# Mutating a nanobody against the flagellar protein FliS

Our target was the flagellar protein FliS from Planctomycetota: MEPLKQYQRRKFDSGLTRIEILLKLYDRLIGDLEMCRDAQREKNDSLLVKHQLDTHKAMTAILSGLRPEENEIAFNIARLLHFIMQKIDQDDYEPAIKIANSIQSGFRQIADQAIEMEHNGEIEPLPMTDSYESVG

We started from this nanobody, numbered sequentially rather than by an antibody scheme: EVQLVESGGGLVQTGGSLRLSCTASGSLSSFSIMGWYRQVPGTQYELVAGINSKRNTAYEDSVKGRFTISRDNAKNTLYLQMNSLKPEDTGMYYCAGLQYYYVTSSWGQGTQVTVSS

Co-folded model of the target and the binder:
Amino acid sequence: MEPLKQYQRRKFDSGLTRIEILLKLYDRLIGDLEMCRDAQREKNDSLLVKHQLDTHKAMTAILSGLRPEENEIAFNIARLLHFIMQKIDQDDYEPAIKIANSIQSGFRQIADQAIEMEHNGEIEPLPMTDSYESVG
Amino acid sequence: EVQLVESGGGLVQTGGSLRLSCTASGSLSSFSIMGWYRQVPGTQYELVAGINSKRNTAYEDSVKGRFTISRDNAKNTLYLQMNSLKPEDTGMYYCAGLQYYYVTSSWGQGTQVTVSS
Repeated sequence: MEPLKQYQRRKFDSGLTRIEILLKLYDRLIGDLEMCRDAQREKNDSLLVKHQLDTHKAMTAILSGLRPEENEIAFNIARLLHFIMQKIDQDDYEPAIKIANSIQSGFRQIADQAIEMEHNGEIEPLPMTDSYESVG
Repeated sequence: EVQLVESGGGLVQTGGSLRLSCTASGSLSSFSIMGWYRQVPGTQYELVAGINSKRNTAYEDSVKGRFTISRDNAKNTLYLQMNSLKPEDTGMYYCAGLQYYYVTSSWGQGTQVTVSS
């Protein structure tokens, strides 16, 4: 039995696109990492442990939405998330925050286009161009 | 793949004590952070206590001062000493080990704690 997998499913606004949901998840991850850094600096051991657990939850949620086997971009993002966790293991939060921000910035740069493409039916969990264009 | 097995649960009267154990099939050092969670049927899982690799600890407010999490690396065992037990502590208790490297978690099957009036 895996109790935490049940919690991974979060209720999102049904009107949000895939990229908007992803940007919110990275907001959560970045915030959790910043809280770890701040708790460490303040020597607040109890808050550090709690924020480390929250960081793992955020990473799990992000990874559960990736399909690294389906495209090279998802695979490369998974590798970058891997590096973030290596830095967290080393209690080295500043590089983890920088990498997480870099990933989110990349998604933000394409967000308007991705939102438009999803609204036009050009994007779904896997890119399926012809069948959805002929329907819609 | 490290497996975790909980033990030490049971029926105990209010004010009593129990010591939960969580034994790993591999090294506890493979986990970046470990914790005990509990669930009362119909509710969400809640963190009871957590401990990281540097032995920093955190506790749910309702158990502070009554519960102590600890680890014995030589025995590959995580402990939860539960004192001054109350009926509201009743639930299924799960041991969890979290690894950051692969963003994975290992969970035991749980051990029931029942605190009677």

Every structure and outcome you will meet here came from computational prediction, and none from a measurement at the bench.

## Trial 1: Q99T, Y101N and T104S

Let's begin in the nanobody's CDR3, with the starting design as the current lead. Gln99 and Thr104 each made a backbone hydrogen bond with the target's His56, while Tyr101 made one with His82 and rested against Gln86. All three were exchanged for smaller polar residues.

This combination was predicted to weaken binding, and we set it aside. The nanobody could no longer be placed reliably on FliS, so we had no new contacts to read and no way to apportion the loss.

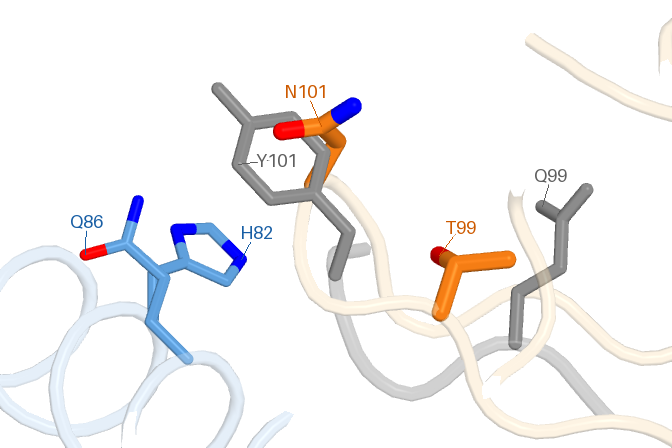
Y101N and Q99T are shown with the target's His82 and Gln86, with old side chains in gray, new ones in orange and target residues in blue. Only one of the repeated predictions is pictured each time, with dashes for its possible hydrogen bonds; some don't hold up in repeat predictions, and the text doesn't count them.

## Trial 2: I33F, Y59K and Y101W

Here the mutations spanned all three loops. The binder's Ile33 lay against the target's Val49 and Leu53, Tyr59 only grazed Ser46 and Lys50, and Tyr101 met His82 and Gln86.

Predicted binding weakened sharply, and the current lead stayed. Again, no dependable binding orientation emerged. Larger rings at 33 and 101 may have crowded the interface, but the new charge at 59 could also have contributed.

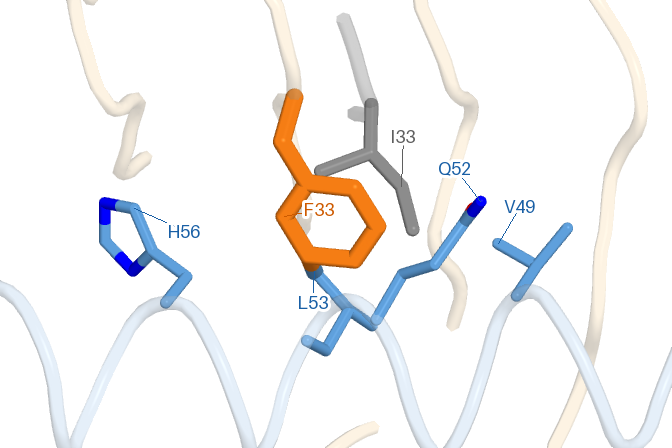
I33F is shown with the target's Val49, Gln52, Leu53 and His56.

## Trial 3: Y101N

Now consider Y101N alone. It removed the tyrosine that leaned on the target's Gln86 and bonded through the backbone to His82.

The mutation was predicted to weaken binding and was dropped. Asn101 only brushed His82, and the damage spread: the binder's Ser32 lost its hydrogen bond to Asp89, Val103 left Met59, and Thr104 lost its backbone bond to His56. The ring probably helped seat the whole loop, and its removal could explain at least part of trial 1.

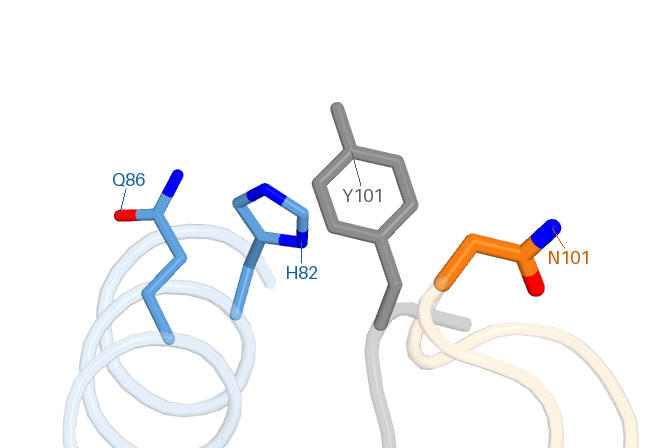
Y101N is shown with the target's His82 and Gln86.

## Trial 4: S53K

We turned to CDR2, where the binder's Ser53 had no consistent contact with the target, and put in a long, positively charged lysine.

Predicted binding hardly moved, so we kept the serine. Lys53 skimmed the target's Asp89 without forming a salt bridge. The binder's Ser32 and Ile33 picked up contacts with His56 and Trp107 with Met1, while Asn52 lost Val49 and Thr104 lost its backbone bond to His56. Gains and losses seemed to cancel.

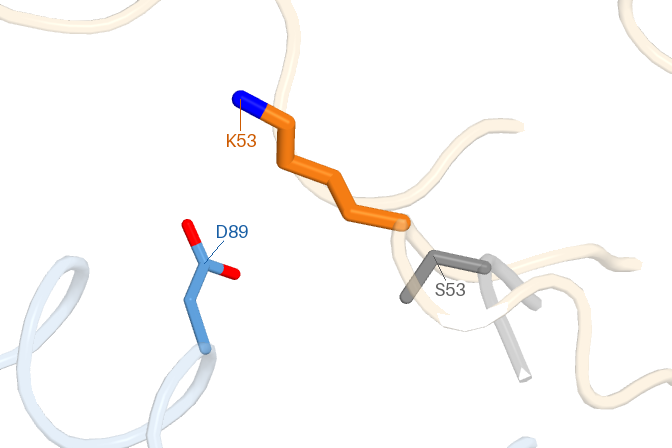
S53K is shown with the target's Asp89.

## Trial 5: A58L

The binder's Ala58, also in CDR2, sat against Ser46, Val49 and Lys50 on a target helix. Leucine kept the position nonpolar and added bulk.

This was predicted to strengthen binding, and the mutant became the current lead. Leu58 touched the same residues, and the binder's nearby Asn56 gained a hydrogen bond to Asp45. Why the benefit? Most likely leucine covered Val49 and the hydrocarbon stem of Lys50 more fully than a methyl group could.

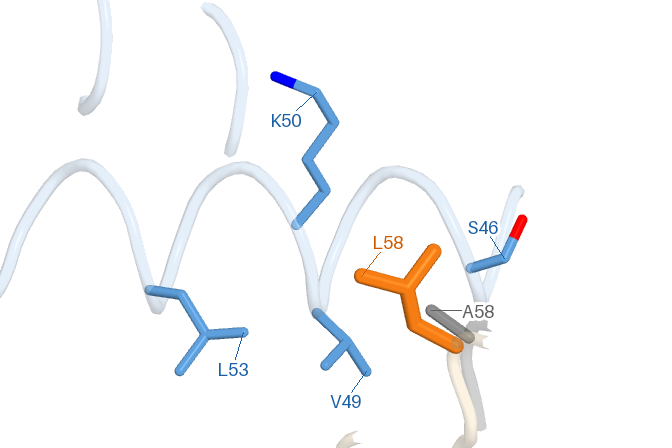
A58L is shown with the target's Ser46, Val49, Lys50 and Leu53.

## Trial 6: N56Q, Y100F and V103L

Next came three conservative mutations. In the current lead, Asn56 touched and hydrogen-bonded to the target's Asp45, Tyr100 lay on Ile88 and Asp89, and Val103 met Met59, Leu63 and Met85.

Together they were predicted to strengthen binding, and all three were carried forward. Gln56 preserved the bond to Asp45. Phe100 held its old partners and added Gln52, Thr55 and His56, while Leu103 added His56 and Thr60. Shedding a hydroxyl may have let the ring settle closer, and leucine may have filled a largely hydrophobic patch better. Since they arrived together, we could not credit any one mutation.

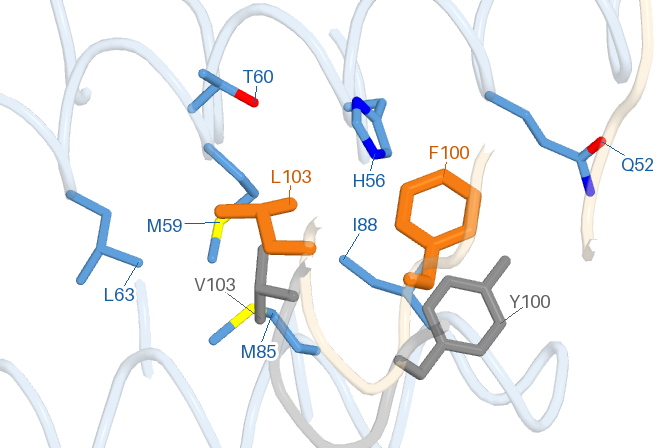
Y100F and V103L are shown with the target's Gln52, His56, Met59, Thr60, Leu63, Met85 and Ile88.

## Trial 7: Q56M, Q99N and T104Y

This trial mutated three hydrogen-bonding residues of the binder. Gln56 bonded to the target's Asp45, and Gln99 and Thr104 made backbone bonds with His56.

The prediction showed little change in binding, and the current lead stood. Asn99 and Tyr104 kept their bonds, as you might expect when the main chain does the work. Met56 gave up the hydrogen bond but lay against both Asp45 and Leu48, perhaps trading a polar contact for a nonpolar one.

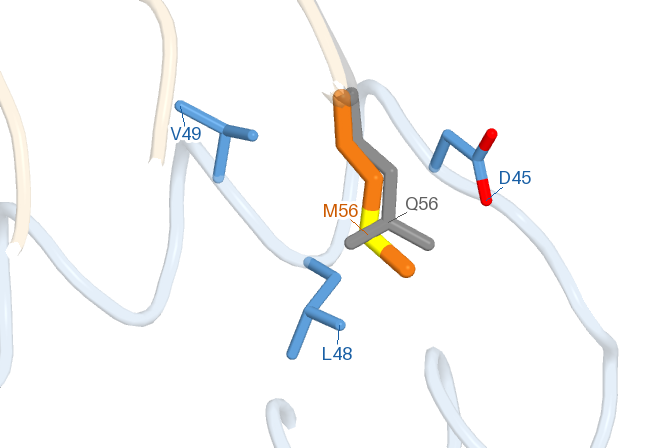
Q56M is shown with the target's Asp45, Leu48 and Val49.

## Trial 8: K54L

The binder's Lys54 formed a salt bridge with Asp91, in a loop of the target. We replaced it with leucine.

Weaker binding was predicted, so the lysine stayed. Leu54 made only glancing contact with Asp91. A hydrocarbon side chain offers a carboxylate neither an opposite charge nor a hydrogen bond, which was the likely cost.

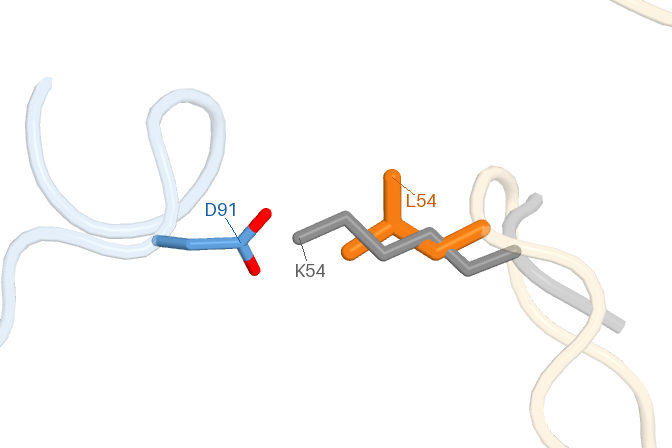
K54L is shown with the target's Asp91.

## Trial 9: L98I

At the start of CDR3, Leu98 pressed against the target's His56. Isoleucine is the same size but branches closer to the backbone.

The swap left predicted binding about where it was, and we did not adopt it. Ile98 still met His56. Elsewhere, the binder's Leu47 lost Leu53, Leu103 lost Thr60, and Gln99 lost its backbone bond to His56. The contacts did not explain why those losses cost so little.

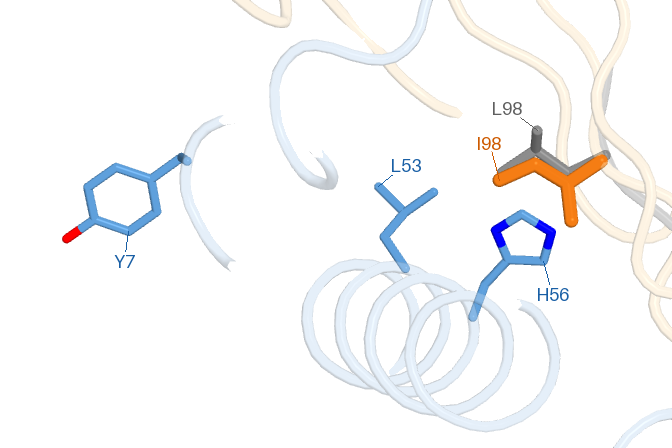
L98I is shown with the target's Tyr7, Leu53 and His56.

## Trial 10: K54T

We returned to the binder's Lys54 and its salt bridge with Asp91, this time trying a small polar residue.

Threonine was predicted to weaken binding and was discarded. It made no lasting contact with the target. With a nonpolar and a polar replacement both falling short, the simplest reading was that this position needed lysine's charge and reach.

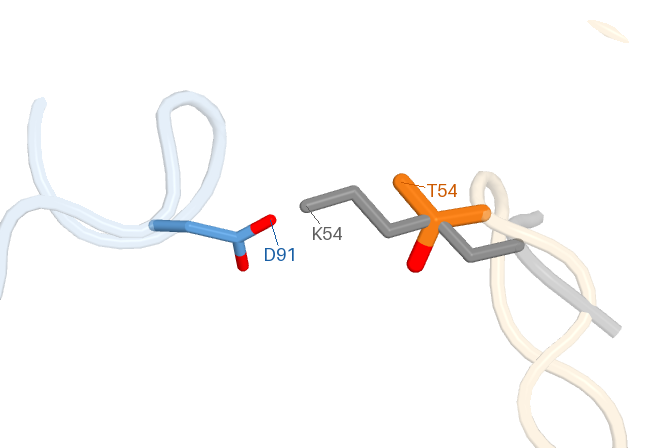
K54T is shown with the target's Asp91.

## Trial 11: Y102T

The binder's Tyr102 lay between two contacting residues of CDR3 but had no steady partner of its own. Threonine took away its ring.

Binding was predicted to stay much the same, and the current lead was retained. Thr102 found no partner either, though neighboring Leu103 slipped off the target's Thr60. Compare this with position 101: adjacent tyrosines apparently mattered very differently, depending on whether they engaged FliS.

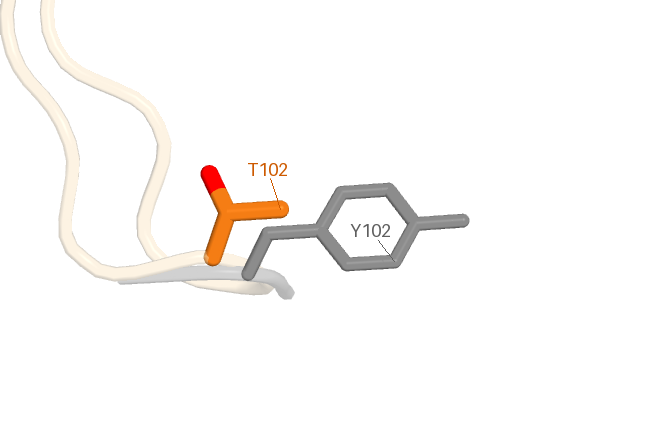
Y102T is shown with no target residue close enough to be drawn.

## Trial 12: S53K

S53K came up again, now on a nanobody carrying Gln56, Leu58, Phe100 and Leu103. Its Ser53 still lacked a regular contact with the target.

This time the lysine was predicted to strengthen binding, and it joined the current lead. Lys53 formed a salt bridge with the target's Asp89, although the binder's Asn52 lost touch with Val49. The intervening mutations may have seated the nanobody so that the charges could pair. Notice that the same mutation gave different answers in different backgrounds.

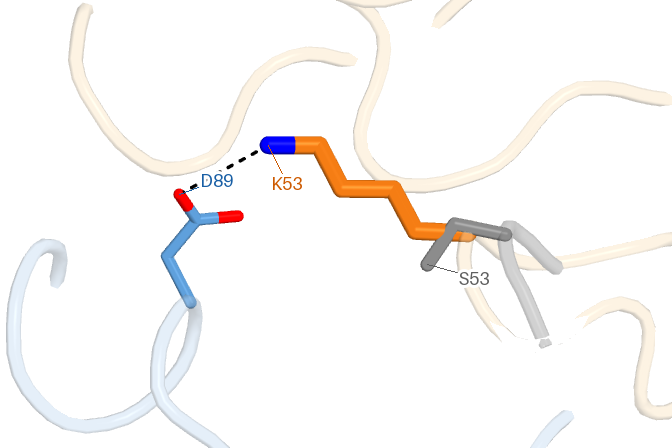
S53K is shown with the target's Asp89.

## Trial 13: S32H, I33V and S105H

In CDR1, Ser32 hydrogen-bonded to the target's Asp89, and Ile33 now rested on Gln52 and Leu53. Ser105, in CDR3, had no stable contact.

Mutating all three made no appreciable difference to predicted binding, and none was kept. His32 lay against Asp89 and bonded to Asp91, Val33 retained isoleucine's partners, and His105 grazed His56. The binder's Asn52 regained Val49, but Lys53 lost its salt bridge. Histidine may have competed with that lysine for space near Asp89, offsetting the gains.

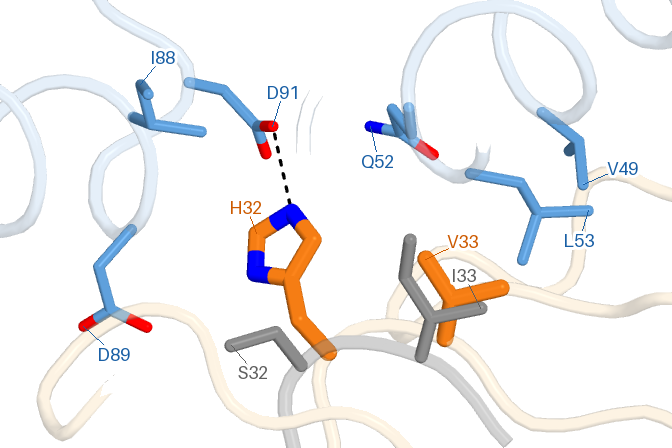
I33V and S32H are shown with the target's Val49, Gln52, Leu53, Ile88, Asp89 and Asp91.

## Trial 14: S32Y, I33Y and T57K

The same CDR1 pair, Ser32 on the target's Asp89 and Ile33 on Gln52 and Leu53, now became tyrosines. The binder's Thr57, which lightly touched Asp45, Ser46 and Val49, became lysine.

The set was predicted to weaken binding greatly, and we left it behind. The nanobody adopted a different orientation, with Tyr32 on His56 and Met85, Tyr33 on Val49 and Leu53, and Lys57 still only skimming its neighbors. CDR1 may have lacked room for the rings. Both designs with an aromatic residue at 33 fared very poorly, though neither isolated that change.

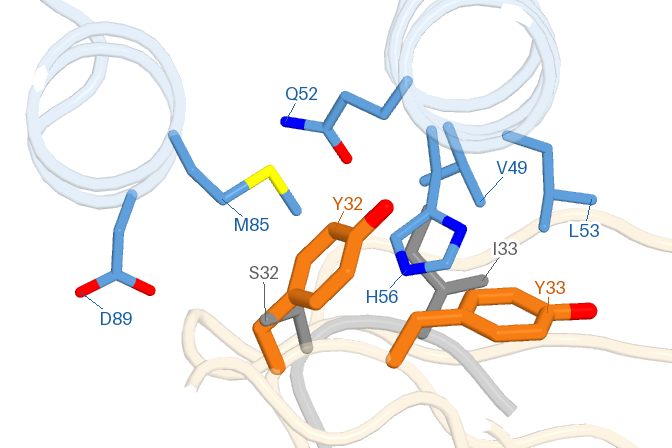
I33Y and S32Y are shown with the target's Val49, Gln52, Leu53, His56, Met85 and Asp89.

## Trial 15: Q56L

The binder's Gln56 lay against the target's Asp45 and hydrogen-bonded to it. Here it alone was changed, to leucine.

The prediction was for weaker binding, so glutamine remained. Leu56 still touched Asp45 but could not bond to it, and Asn52 regaining Val49 evidently did not compensate. Recall that methionine also lost this bond, in a set that broke even. It reached Leu48, which leucine did not, and that or its companion mutations may explain the difference.

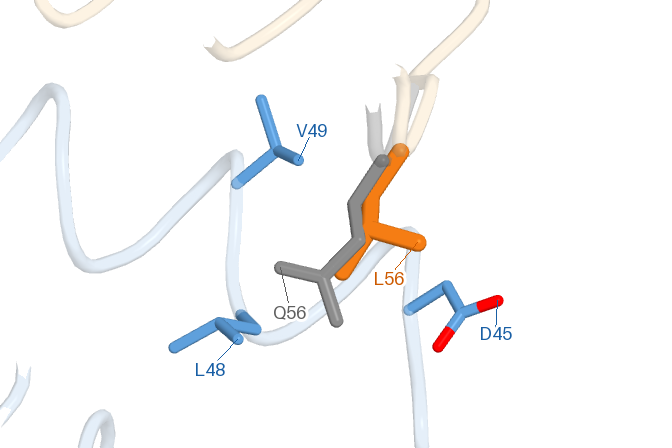
Q56L is shown with the target's Asp45, Leu48 and Val49.

## Trial 16: L58F, F100L and Y101W

This trial resized three side chains of the binder. Leu58 covered the target's Ser46, Val49 and Lys50; Phe100 touched Gln52, Thr55, His56, Ile88 and Asp89; and Tyr101 lay on His82 and Gln86.

Taken together, the mutations were predicted to weaken binding, and the current lead held. Phe58 and Trp101 kept the same partners, but Leu100 reached only Met85 and Asp89. The nanobody shifted: Ile33 gained Val49, Ser32 lost its bond to Asp89, and Gln99 and Leu103 lost contacts with His56. Removing the ring at 100 was a plausible cause, though it was not tested alone.

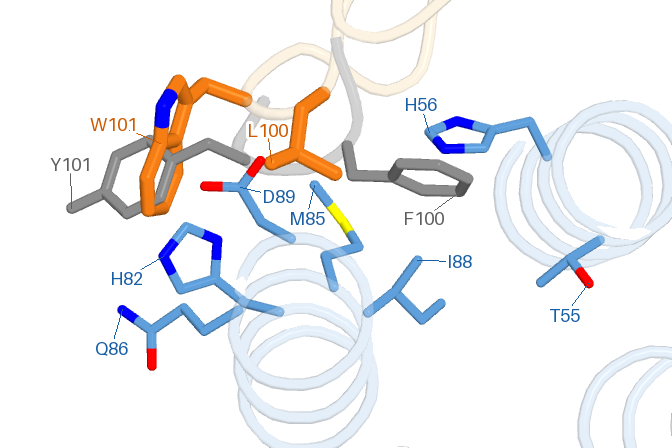
F100L and Y101W are shown with the target's Thr55, His56, His82, Met85, Gln86, Ile88 and Asp89.

## Trial 17: G50P

The binder's Gly50, at the base of CDR2, only just touched the target's Val49. Proline added a small, rigid, nonpolar ring.

A large weakening of binding was predicted, and we kept the glycine. Pro50 did contact Val49 and Leu53, but the binder's Leu58 lost Val49, and Gln99 and Thr104 both lost their backbone bonds to His56. Proline probably distorted the strand or wedged the surfaces apart, so its new contacts came at the expense of established ones.

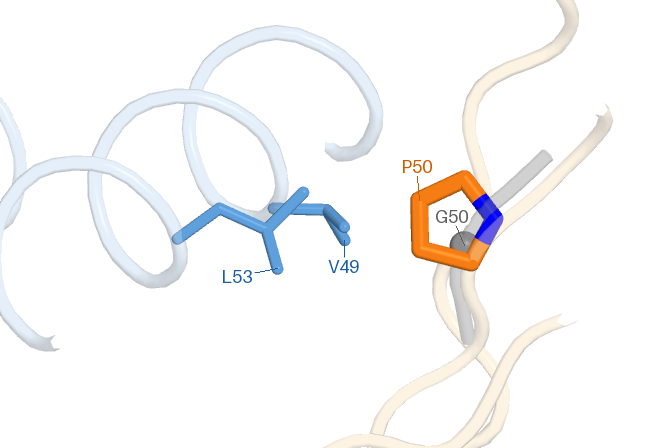
G50P is shown with the target's Val49 and Leu53.

## What FliS wants from a binder

The best design overall came from trial 12 and carried S53K, N56Q, A58L, Y100F and V103L. It was predicted to bind far more strongly than the starting nanobody, with moderate confidence in the modelled interface.

Its sequence was: EVQLVESGGGLVQTGGSLRLSCTASGSLSSFSIMGWYRQVPGTQYELVAGINKKRQTLYEDSVKGRFTISRDNAKNTLYLQMNSLKPEDTGMYYCAGLQFYYLTSSWGQGTQVTVSS

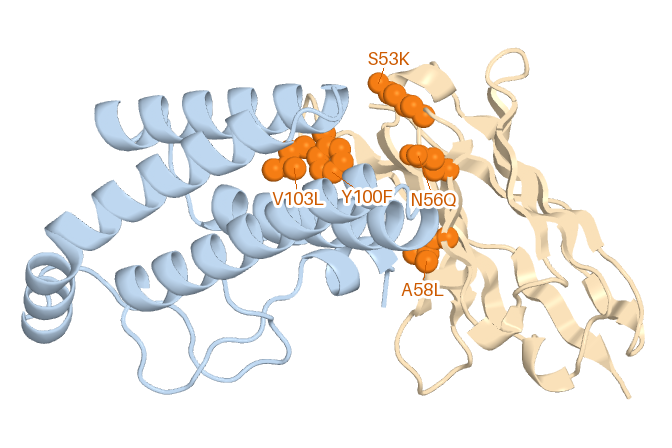
The whole final complex is shown with the target in pale blue, the binder in pale orange and the side chains that differ from the start as orange spheres.

So what should you take away? On the target's helices, the predictions favored well-fitted nonpolar side chains: the binder's Leu58 over Val49 and Lys50, Phe100 between His56 and Ile88, and Leu103 against Met59, Leu63 and Met85, the last two having been introduced together. They also favored keeping a ring at 101, beside His82 and Gln86.

At the target's acidic residues, the predictions favored complementary partners: Lys53 for Asp89, once the rest of the interface allowed it, Lys54 for Asp91, and hydrogen bonds from Gln56 to Asp45 and from Ser32 to Asp89. The binder's positions 99 and 104 met His56 through backbone bonds and appeared to tolerate some side-chain variation, as did 98 and 102.

The predictions argued against proline at the binder's position 50, uncharged replacements at 54, leucine at 56 and asparagine at 101. More tentatively, because the evidence came from combined mutations, they argued against large aromatic residues in CDR1 and against giving up the ring at 100.